The binder covered a surface of short helices and loops on a uracil-DNA glycosylase-like domain-containing protein from Actinomycetota. The surface combined a largely nonpolar helical face with loops rich in glycine, bordered by arginines.

Target sequence: MELVERLAGTRIGGTYNQYACSELRRRRLAAYLDSRAHAALVLVGEAAGYRGARVSGIPFTSERQLSGDGPAEASATIMHAVLAELGLEDDVLLWNVVPTHPGTACSNRCPTRAEVAESRPFLSELTSGRRTIAVGRLAAAAIDAPYVRHPSHGGARLFREMLCECLS

Starting binder: QKYPKLPLPEFTIELLDLHDEFDESDFLNEALELLKANPQYEEDFVSLLVALLGGSDGGDDDYEDGELFEKMEEYFRKWVKSQ

Modelled complex:
Amino acid sequence: MELVERLAGTRIGGTYNQYACSELRRRRLAAYLDSRAHAALVLVGEAAGYRGARVSGIPFTSERQLSGDGPAEASATIMHAVLAELGLEDDVLLWNVVPTHPGTACSNRCPTRAEVAESRPFLSELTSGRRTIAVGRLAAAAIDAPYVRHPSHGGARLFREMLCECLS
Amino acid sequence: QKYPKLPLPEFTIELLDLHDEFDESDFLNEALELLKANPQYEEDFVSLLVALLGGSDGGDDDYEDGELFEKMEEYFRKWVKSQ
């Protein structure tokens, strides 16, 4: 809860801060972080996507997954399906290097180095004391953690295989 | 019908398994049969098709152009409706 309040009040470059003006997204994120307080494993992706956490407020999670309406995000759908297949969906914290959304309401862009730097306090706080896996090359560049292929852009098979291998 | 009704996670895993097993034309035929048994997931299905078929060379270094992604989804949505 205190982290979510700090995040909502932080400007991260030119990214859209989906928590600043949405009590619903702040409540969702606070409840999510509380439900994962005991998670020993964190998977760190790149940034909030325009069909995912920009709308839902939850990393790697689409509004369609939460309410049954709104946009679907393929990488979020794949992430949750693979975690469910592994029996891990409730035991993993999901996060992003940049917790806000770089892009527009209908697009994503690469975060800048400054945006990554401005996001680091939140990343460090949530990865501290947890085993960390980097999902995608931006995450692997930002943290010293084992890399798995991001599920987007044809990466679903490798994501599934690499995650399974990393955890076996 | 060939496929059962499935929860979304199992529908997604089945779709991934089909994509791994079949070449593109056979995959699309099987994927449509899976969708016919699970029509409530049409929006998820379209989004997953774009992710599986539309950007295979991009890797995690490429960032999705939202405008291109939307156009590809519209193409697949029209294709699904035509089936």

All structures and binding outcomes here were predicted by computation, and none was measured.

Binder helices 1 and 3 lay against the target's A74, T77, I78 and A81. An acidic binder loop reached the target's R137, R149 and H153, while helix 4 faced the target's R51. Each step made two replacements in the parent, the best binder so far.

## Step 1: L8F and F69L

L8F with F69L was predicted to be neutral. Phenylalanine 8 still met the target's T77, and leucine 69 still met its R51, suggesting some latitude in nonpolar shape. The starting design remained the parent.

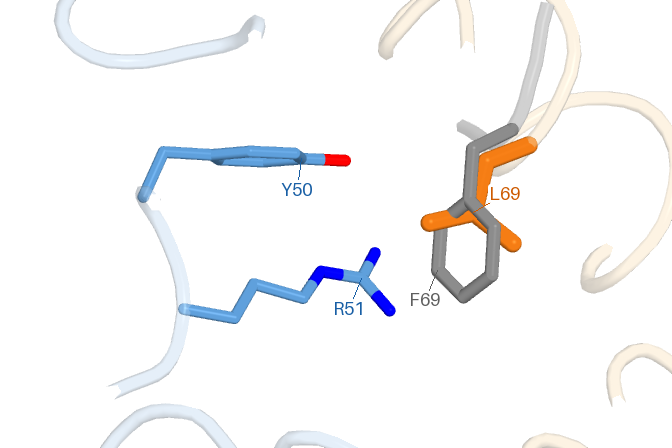
F69L near the target's Y50 and R51, with the old side chain gray, the new one orange and target residues blue. Throughout, dashed lines are the polar contacts of just the one model drawn; the description keeps to bonds found in a majority of the models.

## Step 2: I13T and E73D

I13T and E73D left computed binding about level and were not kept. In helix 1, threonine retained the target's A81 and E85 but lost V82 and R160. The binder's shorter D73 gave up the salt bridge to target R51, although its negative charge stayed nearby.

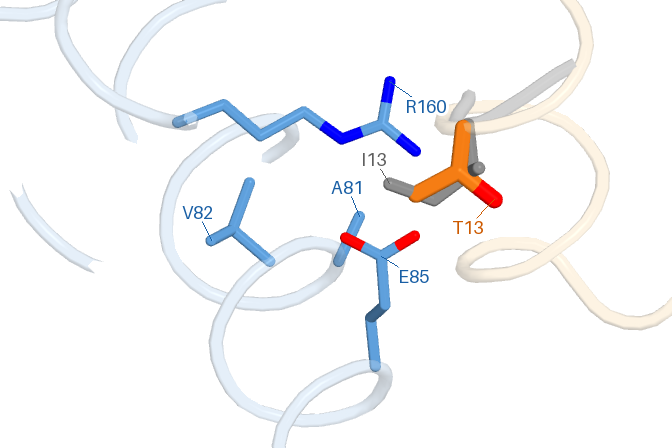
I13T with the target's A81, V82, E85 and R160.

## Step 3: L16N and E73A

L16N with E73A was predicted to weaken binding greatly and was discarded. The binder could not be placed reliably, so its new contacts were unknown. A polar amide had replaced the leucine touching target A156, and alanine had removed a charge facing target R51.

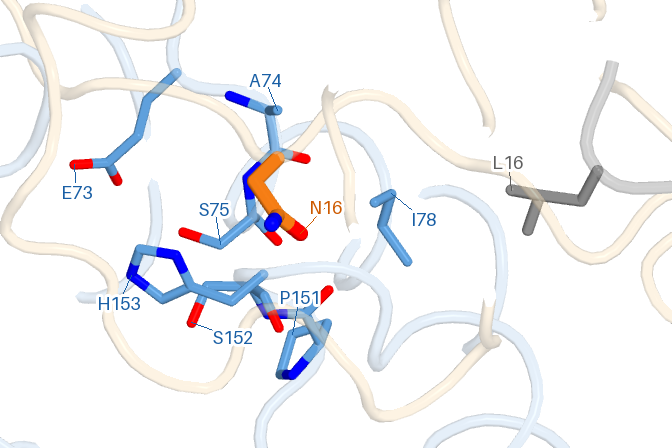
L16N, laid onto the earlier pose, with target residues including A74, I78 and P151.

## Step 4: E43A and G55D

E43A and G55D were predicted to make little difference, and the parent stood. Alanine in helix 3 scarcely reached the target's R64, which glutamate had rested against. Loop residue D55 found no lasting partner.

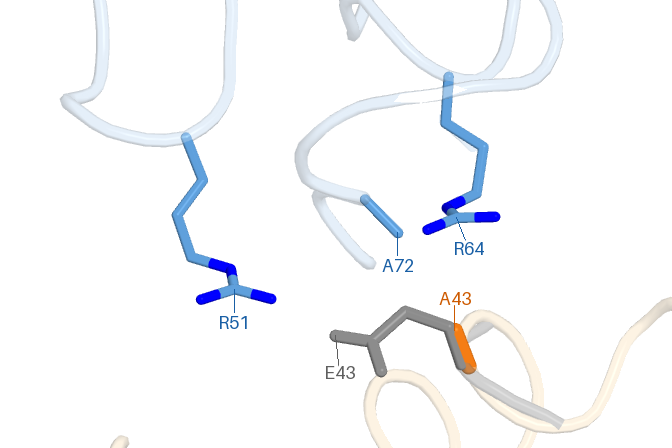
E43A with the target's R51, R64 and A72.

## Step 5: L48I and F69E

With L48I and F69E, computed binding went down, and neither was retained. In helix 3, L48 had nestled against the target's A74, T77 and I78; isoleucine, branching nearer the backbone, only grazed A74 and T77. The binder's E69 lost contact with target R51 despite their opposite charges.

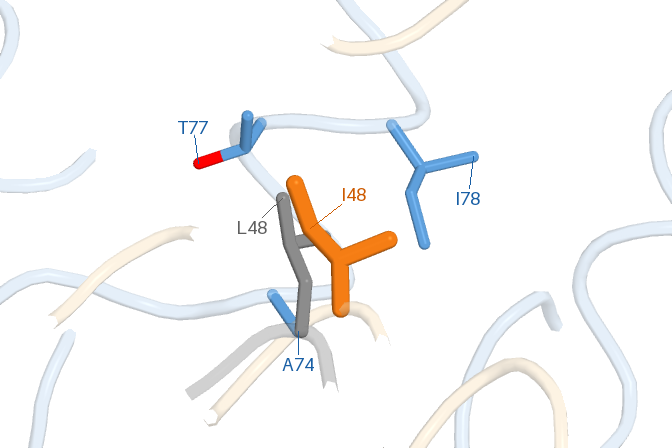
L48I with the target's A74, T77 and I78.

## Step 6: D17S and D60N

D17S with D60N was predicted to be deleterious and was dropped. Serine reduced a salt bridge with target R160 to a hydrogen bond. The binder's D60 had paired with target R137 and R149 and hydrogen-bonded to Y147, whereas asparagine held none of them. Since asparagine is similar in shape, that site probably needed the charge.

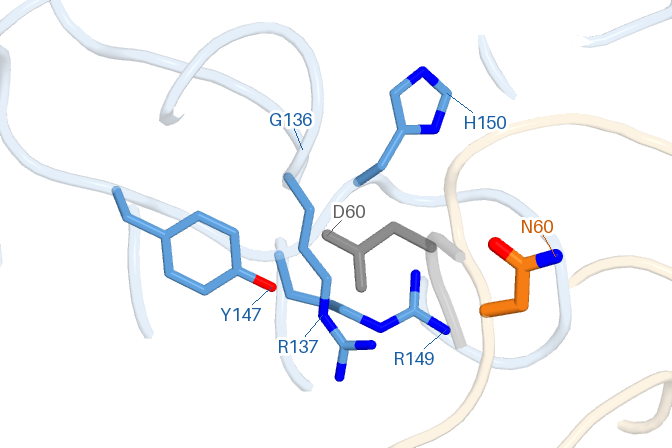
D60N with target residues including R137, Y147 and R149.

## Step 7: P9V and G66Y

P9V and G66Y were predicted to weaken binding, so the parent stayed. Valine kept target A81 and added H80. Tyrosine, replacing a glycine that only skimmed the surface, engaged target N108, R109 and H153. The binder moved, however, and its I13 and L48 lost contacts, perhaps the price of accommodating the ring.

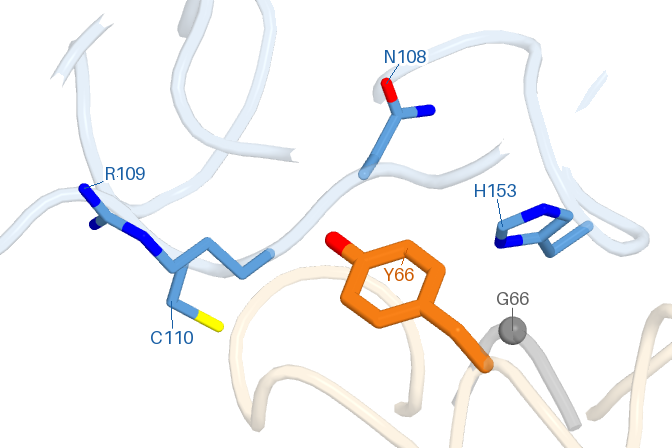
G66Y with the target's N108, R109, C110 and H153, the old binder laid onto the new pose.

## Step 8: L48Q and E73L

Computed binding fell sharply with L48Q and E73L, which were rejected. Polar glutamine made only glancing contact with target A74 and T77, and leucine could not form the salt bridge to target R51. Each had exchanged its chemistry for one seemingly less suited to its partners.

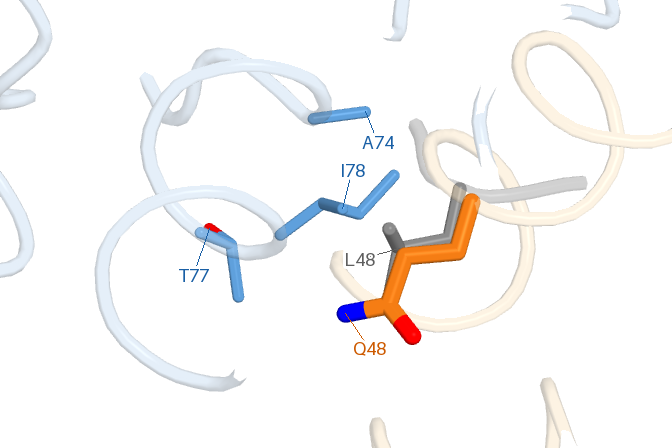
L48Q with the target's A74, T77 and I78.

## Step 9: E43K and E70A

E43K with E70A was predicted to be neutral and was not adopted. Lysine hardly touched target R64, and alanine abandoned a salt bridge to target R51. Both glutamates thus appeared dispensable, at least while the binder's E73 remained.

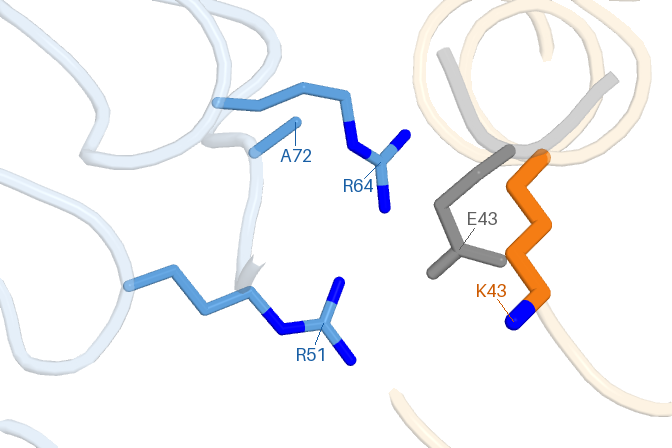
E43K with the target's R51, R64 and A72.

## Step 10: S47F and E64Q

S47F and E64Q lowered computed binding and were set aside. Phenylalanine reached target R51 and A72 but could not reproduce serine's hydrogen bond to the backbone of target A74. In the loop, glutamine lost glutamate's contact with target H153.

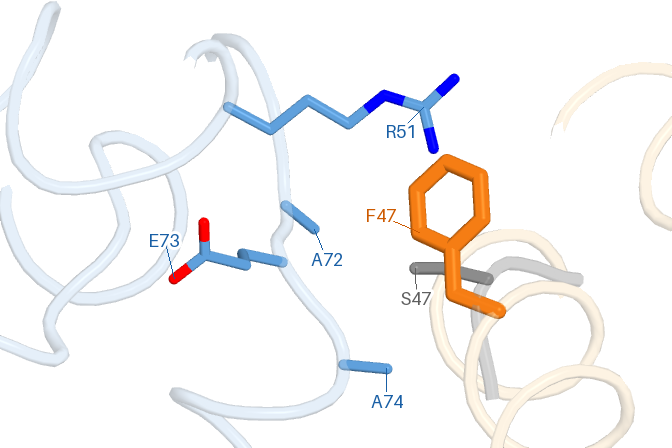
S47F with the target's R51, A72, E73 and A74.

## Step 11: T12Y and G59H

T12Y with G59H was predicted to be strongly deleterious and was discarded. No trustworthy arrangement emerged. T12 had fitted against target T77, I78 and A81, and G59 had lain near target R149 and H153, so either larger side chain may have crowded the interface.

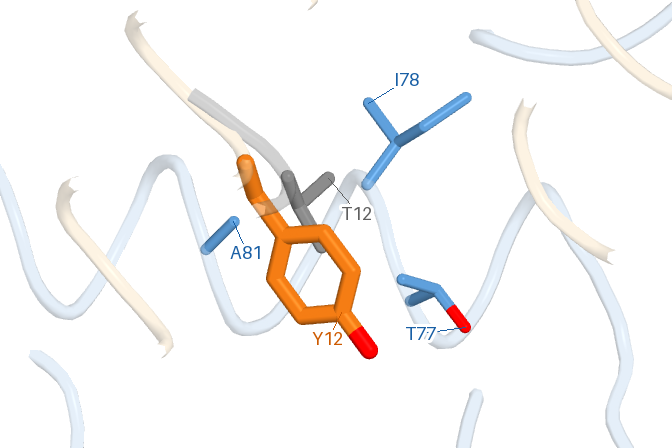
T12Y with the target's T77, I78 and A81.

## Step 12: E64S and F69L

E64S and F69L were predicted to weaken binding severely, and the parent was kept. The binder changed position, and these residues lost their respective target partners, H153 and R51. F69L had been tolerated alongside L8F, which cast suspicion on E64S or on this particular combination.

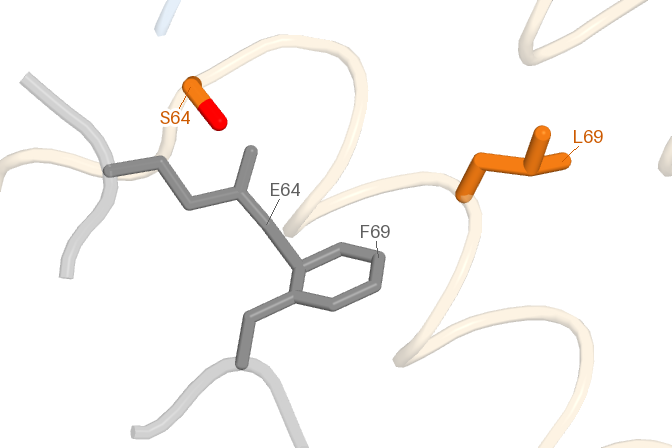
E64S and F69L, the old binder laid onto the new pose, with no target residue close enough to draw.

## Step 13: D20Q and L48M

Computed binding went down with D20Q and L48M, and neither was carried forward. Glutamine preserved the contact with target R157, but methionine only brushed target A74, T77 and I78. Nonpolar character alone seemed insufficient to reproduce leucine's fit.

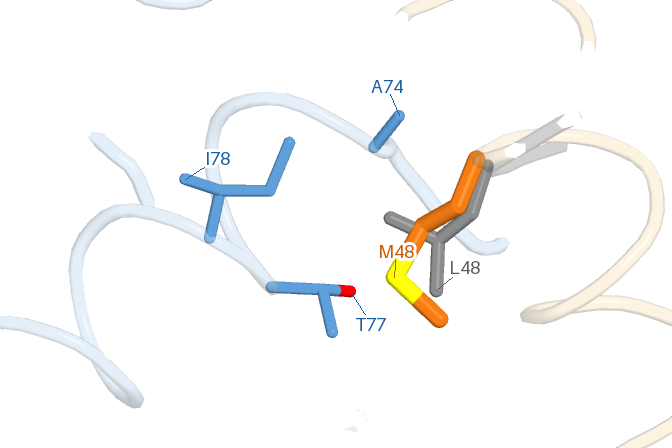
L48M with the target's A74, T77 and I78.

## Step 14: A51N and Y63I

A51N with Y63I was predicted to strengthen binding and became the parent. At the end of the helix 3 contact patch, asparagine kept the backbone hydrogen bond to target G154, touched A74 and added a hydrogen bond to the backbone of P151. Isoleucine surrendered tyrosine's contacts with target E46, R109 and C110, while its backbone bonded to H153. The amide plausibly suited the target's exposed backbone, but neither replacement was tested alone.

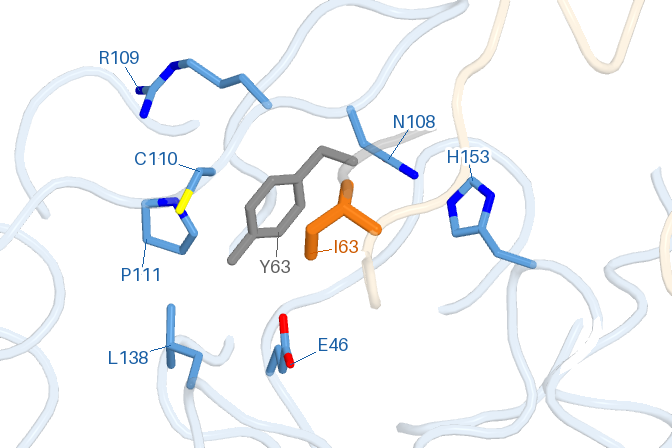
Y63I with target residues including E46, R109, C110 and H153.

## Step 15: L52E and S56D

L52E and S56D were predicted to weaken binding greatly relative to the new parent and were dropped. The complex could not be modelled with confidence. L52 had only grazed target A156, and S56 target H153 and G154, so the old contacts explained little; added charge near these residues may have been unfavorable.

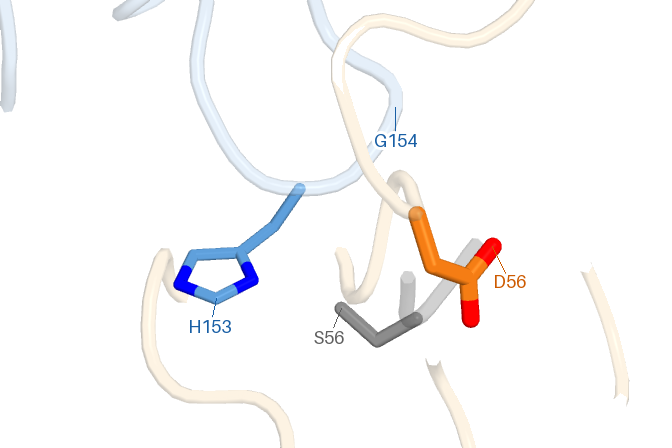
S56D with the target's H153 and G154.

## Step 16: L48I and G66D

L48I with G66D was predicted to be deleterious and was not kept. Aspartate gained a hydrogen bond to target H153, but isoleucine again withdrew from target I78 and loosened against A74 and T77. That recurrence strengthened the case for leucine.

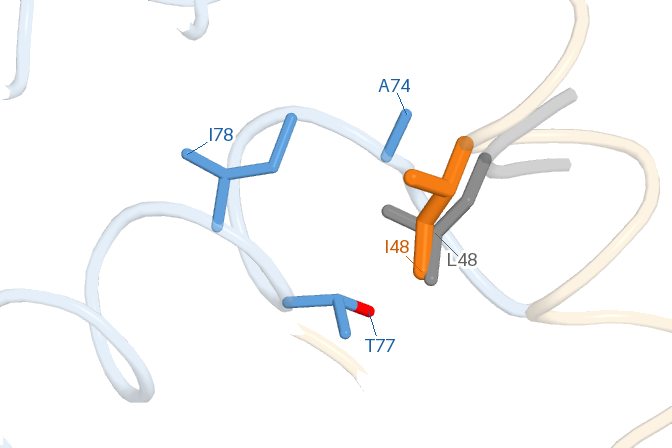
L48I with the target's A74, T77 and I78.

## Step 17: D20G and D62S

D20G and D62S left computed binding essentially unchanged, and the parent stood. Glycine largely relinquished target R157. Serine removed a negative charge beside target E46 and bonded through its backbone to H153, so relieving that repulsion brought no net gain in this pair.

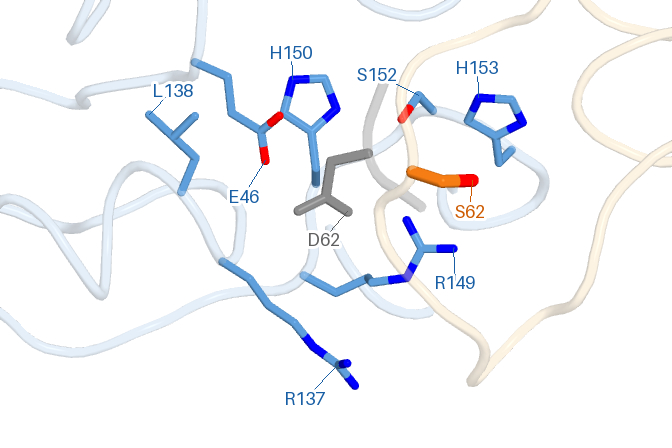
D62S with target residues including E46, H150 and H153.

## Step 18: D62F and I63A

D62F with I63A was predicted to be beneficial, and both were kept. Where aspartate had faced a like charge, phenylalanine lay against target E46, A47, A48, G49, P102 and N108, with a backbone hydrogen bond to E46. Alanine touched the target only lightly, and the binder's E64 gained a hydrogen bond to target Y50. The ring probably filled a recess lined by small residues, perhaps helped by its smaller neighbor, though their contributions were not separated.

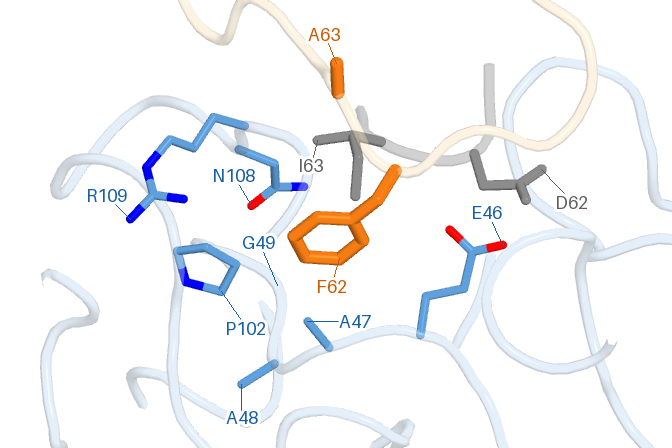
D62F and I63A with target residues including E46, A48, P102 and N108, the old binder laid onto the new pose.

## The resulting design

The best design came from step 18 and differed from the start by A51N, D62F and Y63A. It had stronger predicted binding and a confidently modelled interface.

Final binder: QKYPKLPLPEFTIELLDLHDEFDESDFLNEALELLKANPQYEEDFVSLLVNLLGGSDGGDDFAEDGELFEKMEEYFRKWVKSQ

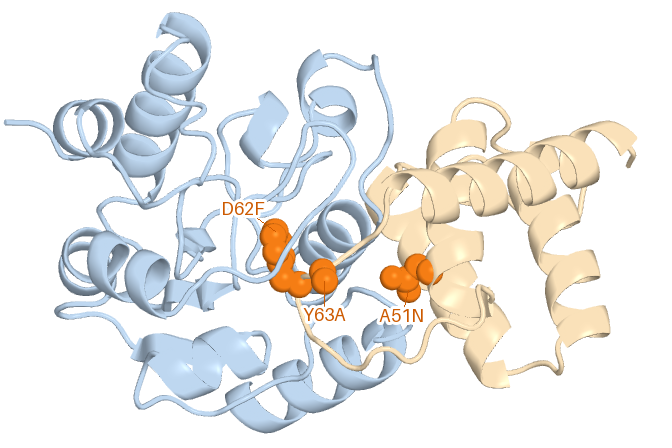
The final complex, with the target pale blue, the binder pale orange and side chains that differ from the start as orange spheres.

## What the target favored

Because replacements came in pairs, preferences at single positions remained inferences. Against the target's A74, T77 and I78 patch, the predictions favored leucine at binder position 48 and a compact residue at 12. Binder S47 and N51 supplied small polar groups for the target's backbone.

In the binder loop, they favored an acid at 60 for target R137, an aromatic ring at 62 beside a small residue at 63, and glutamate at 64 for target Y50 and H153. Acids at binder 17 and 73 complemented target R160 and R51, whereas binder positions 20, 43 and 70 appeared tolerant.

The predictions argued against replacing L48, adding bulk at binder 12, 47, 59 or 66, introducing acids at 52 and 56 together, and removing the charge at 60, 64 or 73.